# Reading a minibinder's interface with methylated-DNA--protein-cysteine methyltransferase

The target is methylated-DNA--protein-cysteine methyltransferase.

Target sequence: MHPIMIKSKSYPMPAALRAPYTAQHRITSPLGEILLARTADGLAGLWFEGQKDHPGGLSAPWQADDPLLLQTERELDAFWRGEPTEFSAPLDLHGTAFQRAVWQALLTIPTGHTTSYRSIAERVGTLSACRAVGAAVGRNPVSIIVPCHRVIGSSGGLTGYAGGLERKVALLRLEGVLAV

Starting minibinder sequence: MTAREKRRRYRYLRAVYLYMLAPIEVKGGDAESRRLLAAFRALIEAGRFDEAEEILRRFRANRRR

The two are predicted to dock like this:
Amino acid sequence: MHPIMIKSKSYPMPAALRAPYTAQHRITSPLGEILLARTADGLAGLWFEGQKDHPGGLSAPWQADDPLLLQTERELDAFWRGEPTEFSAPLDLHGTAFQRAVWQALLTIPTGHTTSYRSIAERVGTLSACRAVGAAVGRNPVSIIVPCHRVIGSSGGLTGYAGGLERKVALLRLEGVLAV
Amino acid sequence: MTAREKRRRYRYLRAVYLYMLAPIEVKGGDAESRRLLAAFRALIEAGRFDEAEEILRRFRANRRR
Repeated sequence: MHPIMIKSKSYPMPAALRAPYTAQHRITSPLGEILLARTADGLAGLWFEGQKDHPGGLSAPWQADDPLLLQTERELDAFWRGEPTEFSAPLDLHGTAFQRAVWQALLTIPTGHTTSYRSIAERVGTLSACRAVGAAVGRNPVSIIVPCHRVIGSSGGLTGYAGGLERKVALLRLEGVLAV
Repeated sequence: MTAREKRRRYRYLRAVYLYMLAPIEVKGGDAESRRLLAAFRALIEAGRFDEAEEILRRFRANRRR
């Protein structure tokens, strides 16, 4: 294996299989079921049922009473109600250094705002990285909280969302970006 | 029901409505789906939340098939 091609926290195999998950919990939401997963260091997964790159079955224990997963559920409940909520659950984002840089840039996009893939590419180093940014955005392991739904095309096109365009539209409407 | 509870239920059911609407706009919906959505929206705006939740259960059952 060549070191120059190795991702920092994962091999080419699916990243979700390599994270050291310690607990998982399934919750309901207005947008369908959500799988939550944490590591010792923080929330590491939030996936809509049926989304692209959903990990499927994790080997971590099902622990509905895990304090961090309960905190995450409470913060999501407030989010669905449209309350001004800052997510405070600590995050443990597993991915390459480039992926993590993209996800950190996403975290700076406020509720009710959007940015472009081009703008994210500028922040993480170069405009020539737009396709790589799109790929990293699509591999976001913590939907909603890392707000990849807030990234749209330069001309305003929604382009894609791992959770499906229906969920992206619903999230943007909930946040006041799109009209009902 | 208290005013706080009413606002909480309204906000949650409105988020459900926005999710139910999105497939119709993205993929096109049939007339039954549009009628269910219109009934659901009218009920939540009127504060008839129990009836709205019944529409939700019916909509979800139809989509699972």

The structures here are computer models, and every verdict on binding is a prediction drawn from them, with nothing measured.

## The first helix, beside the target's Glu166 and Arg81

Lys27, in the binder's first helix, lies against the target's Glu166 and forms a salt bridge with it. What happens with Lys27→Trp?

The mutant is predicted to bind more weakly than the starting design. Trp27 finds no lasting contact with the target. Elsewhere, the binder's Leu18 trades target Leu174 for Ala170, its Leu21 leaves Arg173, and its Tyr19 gains a hydrogen bond to Arg167. The likely cost is giving up a charge pair for a bulky ring with no partner. Lys27 stays.

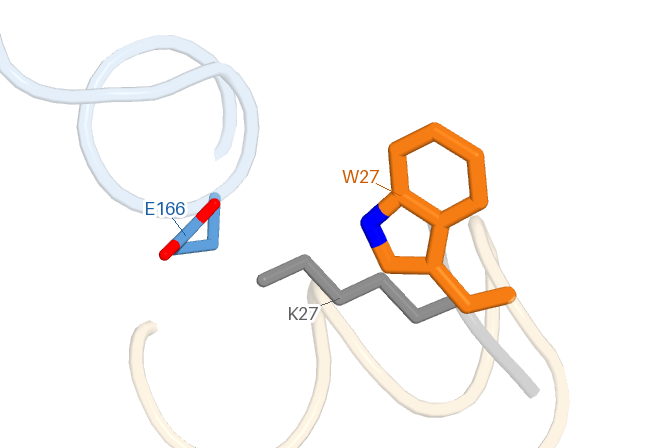
Lys27→Trp beside target Glu166, with the old side chain gray, the new one orange and the target's residues blue. The close-ups each come from a single predicted structure, whose polar contacts are dashed; the description keeps to bonds found in a majority of the models.

Near the other end of that helix, the binder's Arg8 rests against the target's Arg81. How does Arg8→His fare?

Predicted binding is stronger, and this mutant becomes the working design. His8 still lies against Arg81, and it now forms hydrogen bonds with both Arg81 and the target's Glu83. Replacing a positive side chain with a shorter, mostly neutral one plausibly eases repulsion from Arg81. Further along, binder Leu18 picks up Ala170, Tyr19 gains a hydrogen bond to Arg167, and Leu21 leaves Arg173. Those shifts also appear in the Trp27 mutant, so they are unlikely to explain the gain alone.

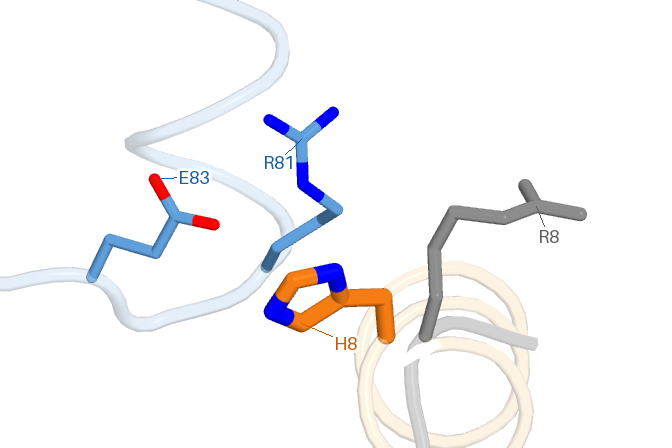
Arg8→His with target Arg81 and Glu83.

One turn along, the binder's Arg11 also leans on target Arg81. What should we expect from Arg11→Tyr?

The change is predicted to be harmful, so Arg11 is kept. Tyr11 maintains the contact with Arg81, but binder His8 loses its hydrogen bond to Glu83. A stiff ring may fit less easily beside His8 than a flexible arginine does. Removing a positive charge near Arg81 is evidently not enough in itself.

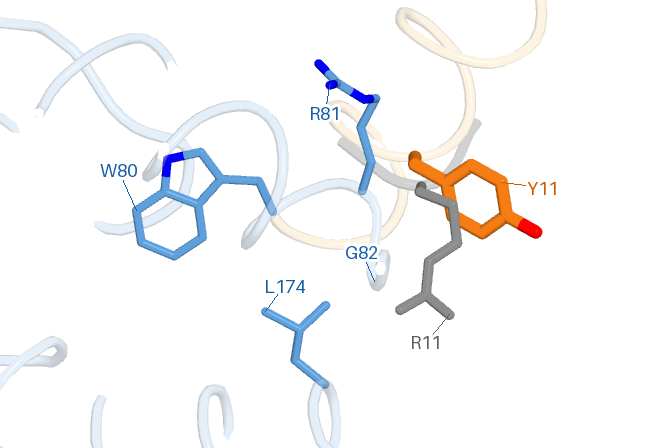
Arg11→Tyr among target Trp80, Arg81, Gly82 and Leu174.

## The supporting helices and the rim

Arg64 sits near the end of the binder's third helix and has no lasting contact with the target. Does Arg64→Ala matter?

By the model, the mutant is much less likely to bind, and the working design keeps Arg64. Ala64 does not reach the target either, yet binder Leu18 loses its contact with Ala170 and Tyr19 its hydrogen bond to Arg167. An indirect effect on the binder's fold or charge is possible, but the contacts do not explain so large a drop.

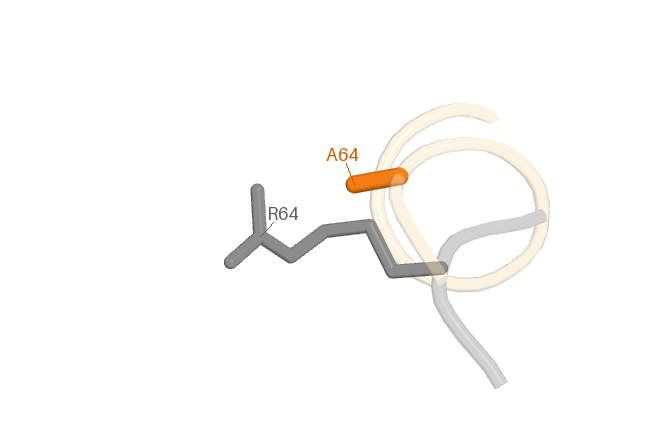
Arg64→Ala, with no target residue near enough to be drawn.

Ser33, in the binder's second helix, likewise makes no regular contact with the target. What does Ser33→Asp do?

This mutant is predicted to bind more tightly, and it becomes the working design, carrying His8 and Asp33. The aspartate stays clear of the target, and no contact is gained or lost, so the interface offers no explanation. One guess is that a negative charge helps steady this arginine-rich binder.

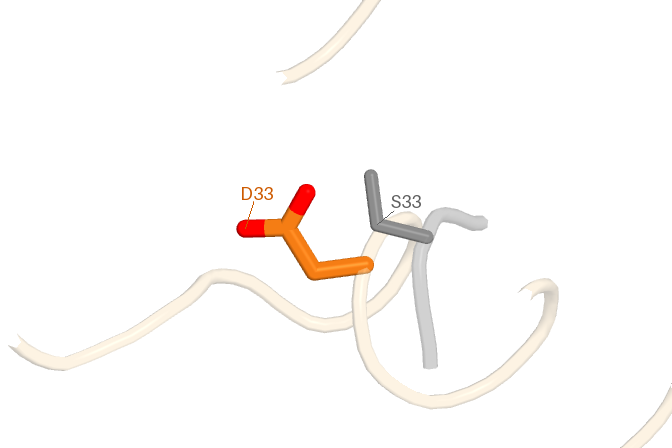
Ser33→Asp, with no target residue close enough to show.

Back on the first helix, the binder's Tyr17 only grazes Val180, the last residue of the target chain. What follows from Tyr17→Trp?

Predicted binding is far weaker, and Tyr17 remains. The model can no longer place the binder on the target with confidence, so there are no new contacts to read. The larger ring might crowd the rim of the interface or the binder's own helices, but the faint original contact cannot tell us which, if either.

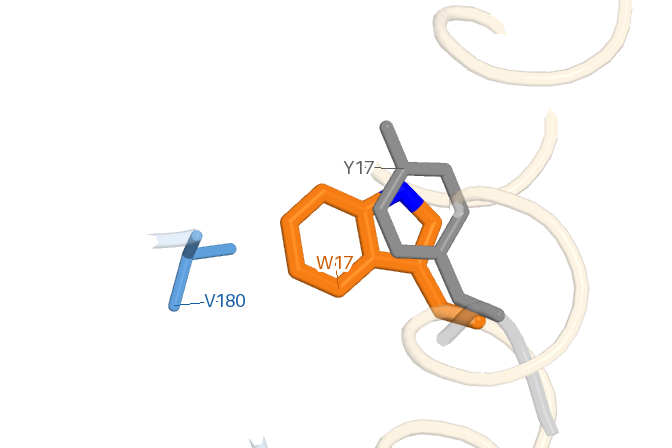
Tyr17→Trp near target Val180.

Leu56 belongs to the binder's third helix and has no stable contact with the target. How does the complex respond to Leu56→His?

The change is predicted to be very harmful and is dropped. His56 makes no lasting target contact, but the binder shifts its position on the target. Binder Leu18 loses Ala170, while Tyr19 loses both its contact with Glu166 and its hydrogen bond to Arg167. Leucine often holds helices together, so a polar ring here may disturb the support behind the binding helix.

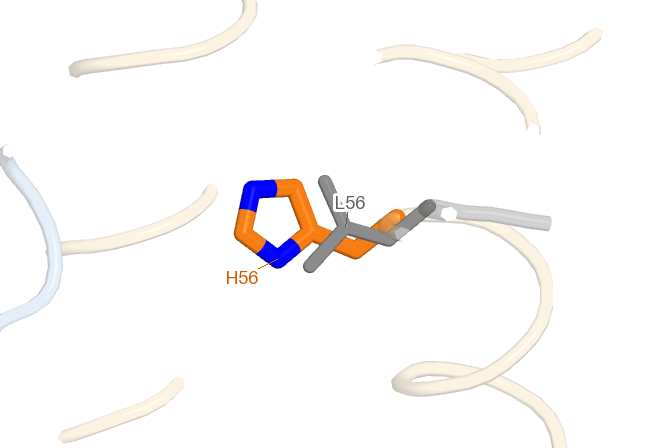
Leu56→His, with no target residue within drawing range.

## Facing the target helix from Leu165 to Leu174

Glu25, on the binder's first helix, forms a salt bridge with the target's Arg173. What comes of Glu25→Arg?

The mutant is much less likely to bind, by the model, and Glu25 is retained. No reliable arrangement of the complex emerges. The chemistry suggests a simple reason: reversing the charge removes an attraction to Arg173 and puts a repulsion in its place.

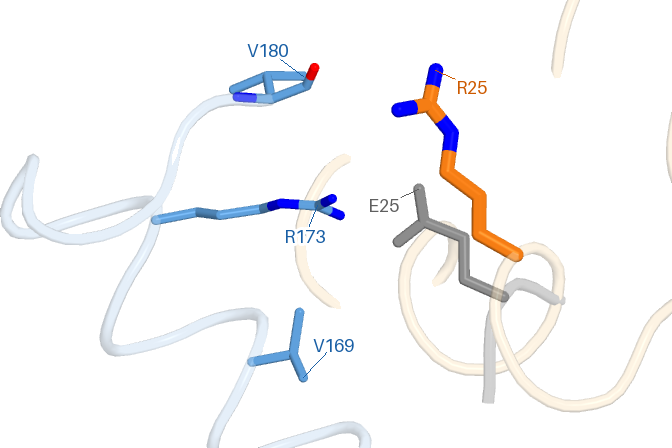
Glu25→Arg, laid onto the earlier design's pose, with target Val169, Arg173 and Val180.

The binder's Ala22 nestles against target Glu166 and Val169. How does the longer side chain of Ala22→Met fare?

It is predicted to bind far more weakly, so Ala22 stays. Met22 keeps both neighbors and reaches the target's Leu165 as well. However, binder Tyr19 loses its contact with Ala170, and Lys27 loses its salt bridge to Glu166. The helices probably approach too closely here for methionine, which extends its own reach at the expense of the residues around it.

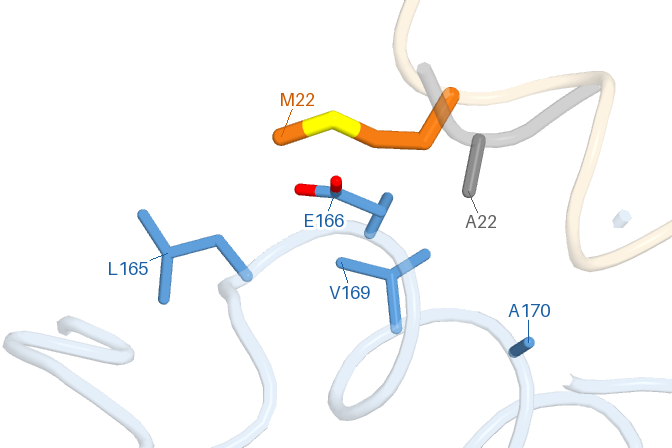
Ala22→Met with target Leu165, Glu166, Val169 and Ala170.

Next door, the binder's Pro23 touches target Glu166 from within the first helix. What is the effect of Pro23→Leu?

Predicted binding is much stronger, and Leu23 joins His8 and Asp33 in the working design. Leucine keeps the contact with Glu166, and binder Val26 now settles against that residue too, although Leu18 lets go of Ala170. Proline lacks the backbone hydrogen that a regular helix needs for its hydrogen bonding. Leucine may therefore let the helix take a better shape, while offering a nonpolar surface to the carbon stem of Glu166.

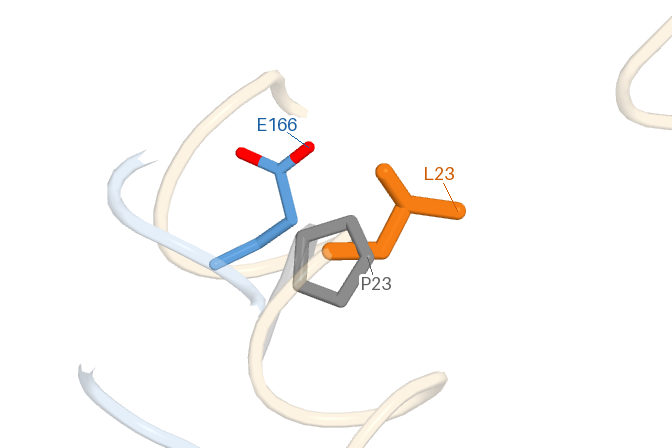
Pro23→Leu beside target Glu166.

## Along the Pro30 loop and the neighboring helix

The binder's Tyr12 lies over Ser29 and Pro30 in a target loop. What does Tyr12→Gln do to the prediction?

The change is predicted to be harmless, but it brings no gain, and Tyr12 stays. Gln12 only brushes the target's Pro30, Asp77, Trp80 and Arg81. Aromatic rings often sit well on proline, yet this one can be given up with little effect, which suggests that it carries little of the load.

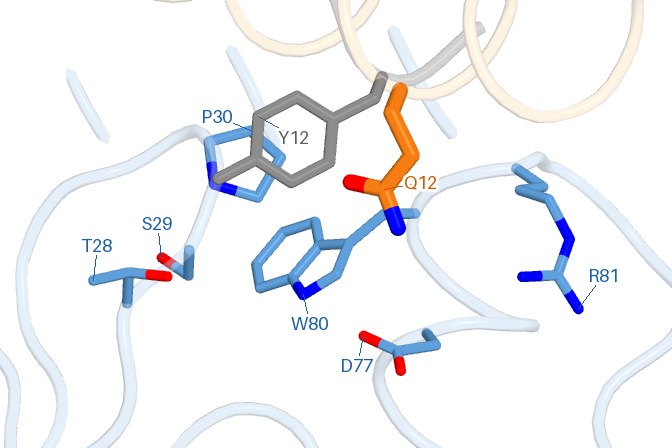
Tyr12→Gln with target Thr28, Ser29, Pro30, Asp77, Trp80 and Arg81.

Ala15 of the binder also sits against target Pro30. Does Ala15→Gly, which removes its methyl group, make a difference?

Predicted binding is about the same, and the working design keeps alanine. Gly15 makes only glancing contact with the target's Pro30, Leu31 and Leu174, while binder Tyr12 gains a hydrogen bond to the backbone of Ser29. That bond may offset the lost packing, or the methyl group may simply contribute little.

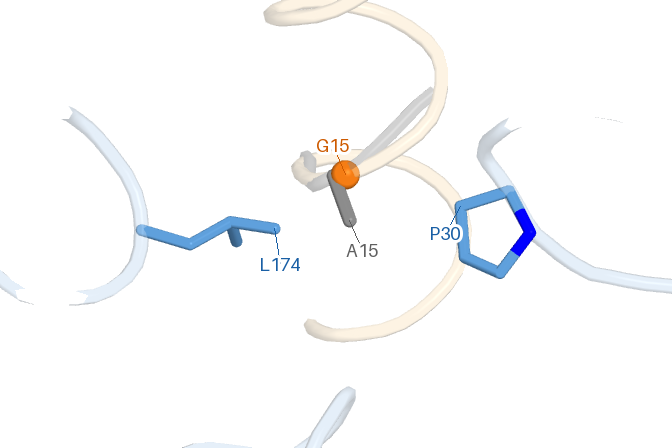
Ala15→Gly near target Pro30 and Leu174.

In the working design, binder Ala22 still rests on target Glu166 and Val169. What about Ala22→Asn, which is shorter and more polar than methionine?

This mutant is predicted to bind much more weakly and is set aside. The model finds no dependable placement for the binder. Asparagine would bring a polar group against Val169, and it favors helices less than alanine does. Since both replacements are larger than alanine, though, the simplest shared explanation is a lack of room.

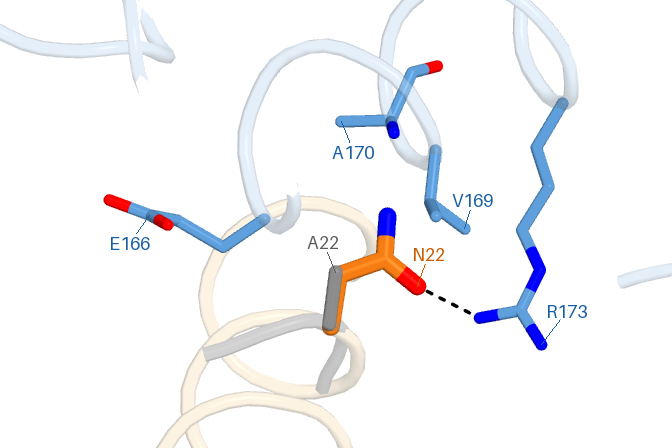
Ala22→Asn with target Glu166, Val169, Ala170 and Arg173.

The binder's Tyr19 spans the target's loop and helix, touching Leu31, Glu166, Arg167 and Ala170 and forming a hydrogen bond with Arg167. Where does Tyr19→Trp lead?

The mutant is about as likely to bind, by the model, so Tyr19 is kept. Trp19 lies against Leu31 and Glu166 but gives up Ala170 and Arg167, hydrogen bond included. Binder Arg11 also loses a hydrogen bond to the backbone of target Arg81. A broad aromatic surface seems able to make up for these losses, so tyrosine's hydrogen bond does not look essential.

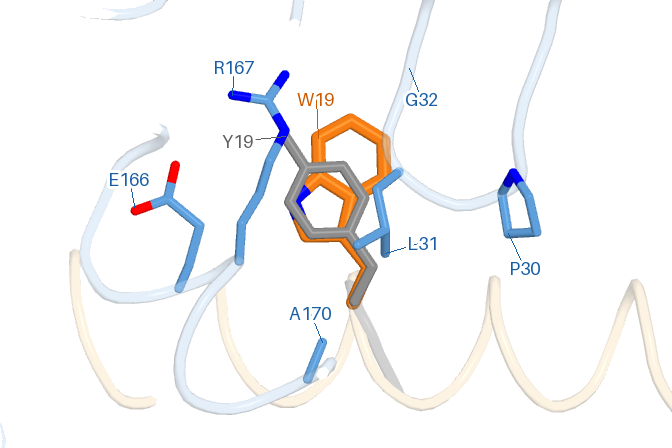
Tyr19→Trp among target Pro30, Leu31, Gly32, Glu166, Arg167 and Ala170.

Binder Tyr12 continues to cover target Ser29 and Pro30. What happens when its ring grows, with Tyr12→Trp?

Predicted binding hardly moves, and the change is not adopted. Trp12 keeps Ser29 and Pro30 and extends to the target's Thr28 and Trp80. With glutamine, tyrosine and tryptophan all faring alike, this looks like a forgiving position where extra contact earns little.

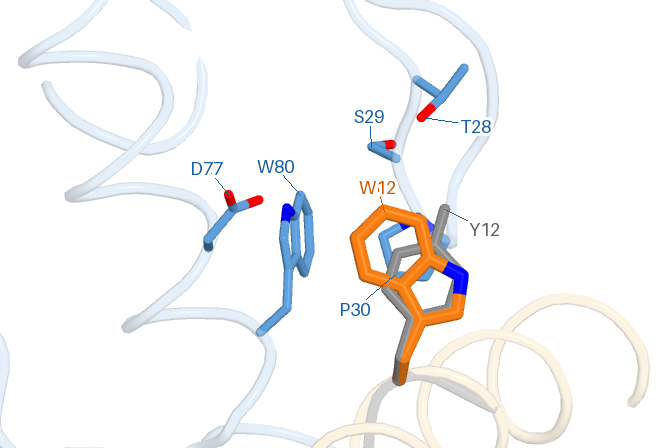
Tyr12→Trp with target Thr28, Ser29, Pro30, Asp77 and Trp80.

Consider again the binder's Tyr19, with its ring against target Leu31, Glu166, Arg167 and Ala170 and its hydrogen bond to Arg167. How does Tyr19→Val compare?

Valine is predicted to be harmful, and tyrosine stays. Val19 holds on to Leu31 and Ala170 but no longer reaches Glu166 or Arg167. Tryptophan also lacks the hydrogen bond and shows no such penalty, so the likelier problem is that valine fills too little of the space.

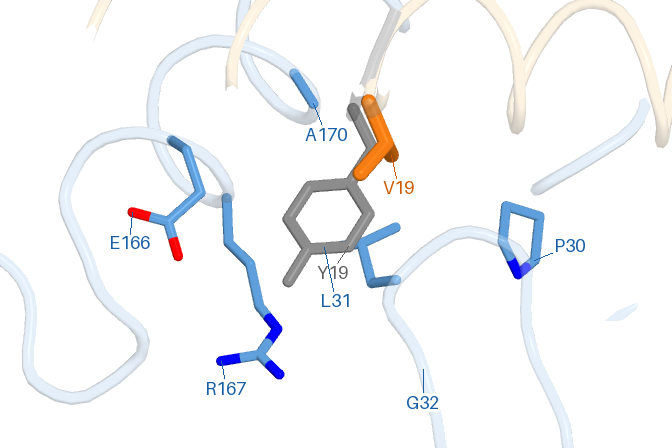
Tyr19→Val among target Pro30, Leu31, Gly32, Glu166, Arg167 and Ala170.

That same binder tyrosine has both the target's acidic Glu166 and its basic Arg167 as neighbors, along with Leu31 and Ala170. What do we get from Tyr19→Asp?

Predicted binding is far weaker, and Tyr19 is retained. The model cannot settle on a trustworthy complex. Although aspartate could in principle pair with Arg167, it would put a negative charge near Glu166 and against nonpolar Leu31 and Ala170. It probably shares valine's shortage of bulk and adds the cost of burying a charge.

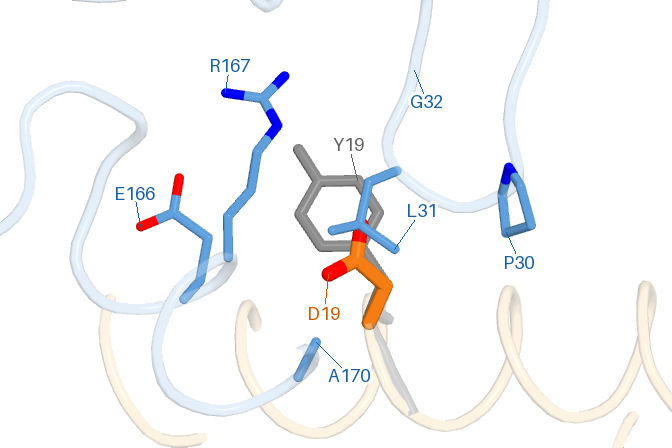
Tyr19→Asp, laid onto the earlier design's pose, with target Pro30, Leu31, Gly32, Glu166, Arg167 and Ala170.

## The whole interface

The best design overall carries Arg8→His, Pro23→Leu and Ser33→Asp. It is predicted to bind much more tightly than the starting design, and its interface is modeled with confidence.

Final minibinder sequence: MTAREKRHRYRYLRAVYLYMLALIEVKGGDAEDRRLLAAFRALIEAGRFDEAEEILRRFRANRRR

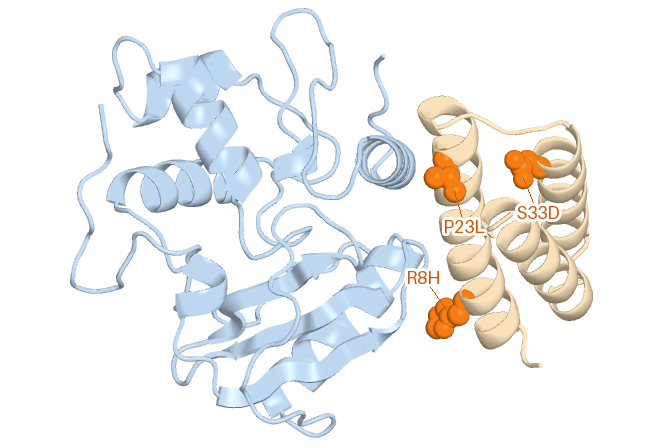
The final complex, with the target pale blue, the binder pale orange and the side chains that differ from the start as orange spheres.

So what does this target want from a binder? The predictions favor a single helix laid across its Arg81, its Pro30 loop and its helix from Leu165 to Leu174. At the center, they favor a large aromatic at binder position 19, either tyrosine or tryptophan, and a small alanine at 22. Leucine is preferred to proline at 23, against target Glu166, and glutamate at 25 supplies the partner for Arg173. Binder Val16, Leu18 and Val26 add nonpolar contacts with Pro30, Leu174 and Leu165 respectively, though no mutant tests them.

Beside target Arg81, the predictions favor histidine at binder position 8 and arginine at 11, which forms a hydrogen bond to the Arg81 backbone. The final model retains the packing of His8, but not its earlier hydrogen bonds. Positions 12 and 15, over Pro30, tolerate the changes tried. Away from the main contacts, Tyr17, Asp33, Leu56 and Arg64 are all preferred, for reasons that remain uncertain. Lysine is also preferred to tryptophan at 27, although its salt bridge is absent from the final model.

The predictions argue against a positive charge facing Arg173, a larger side chain at 22, a small or acidic one at 19, and a polar replacement for Leu56. They also caution against adding bulk merely to touch more of the target, since a wider reach brings no predicted gain at either 12 or 22.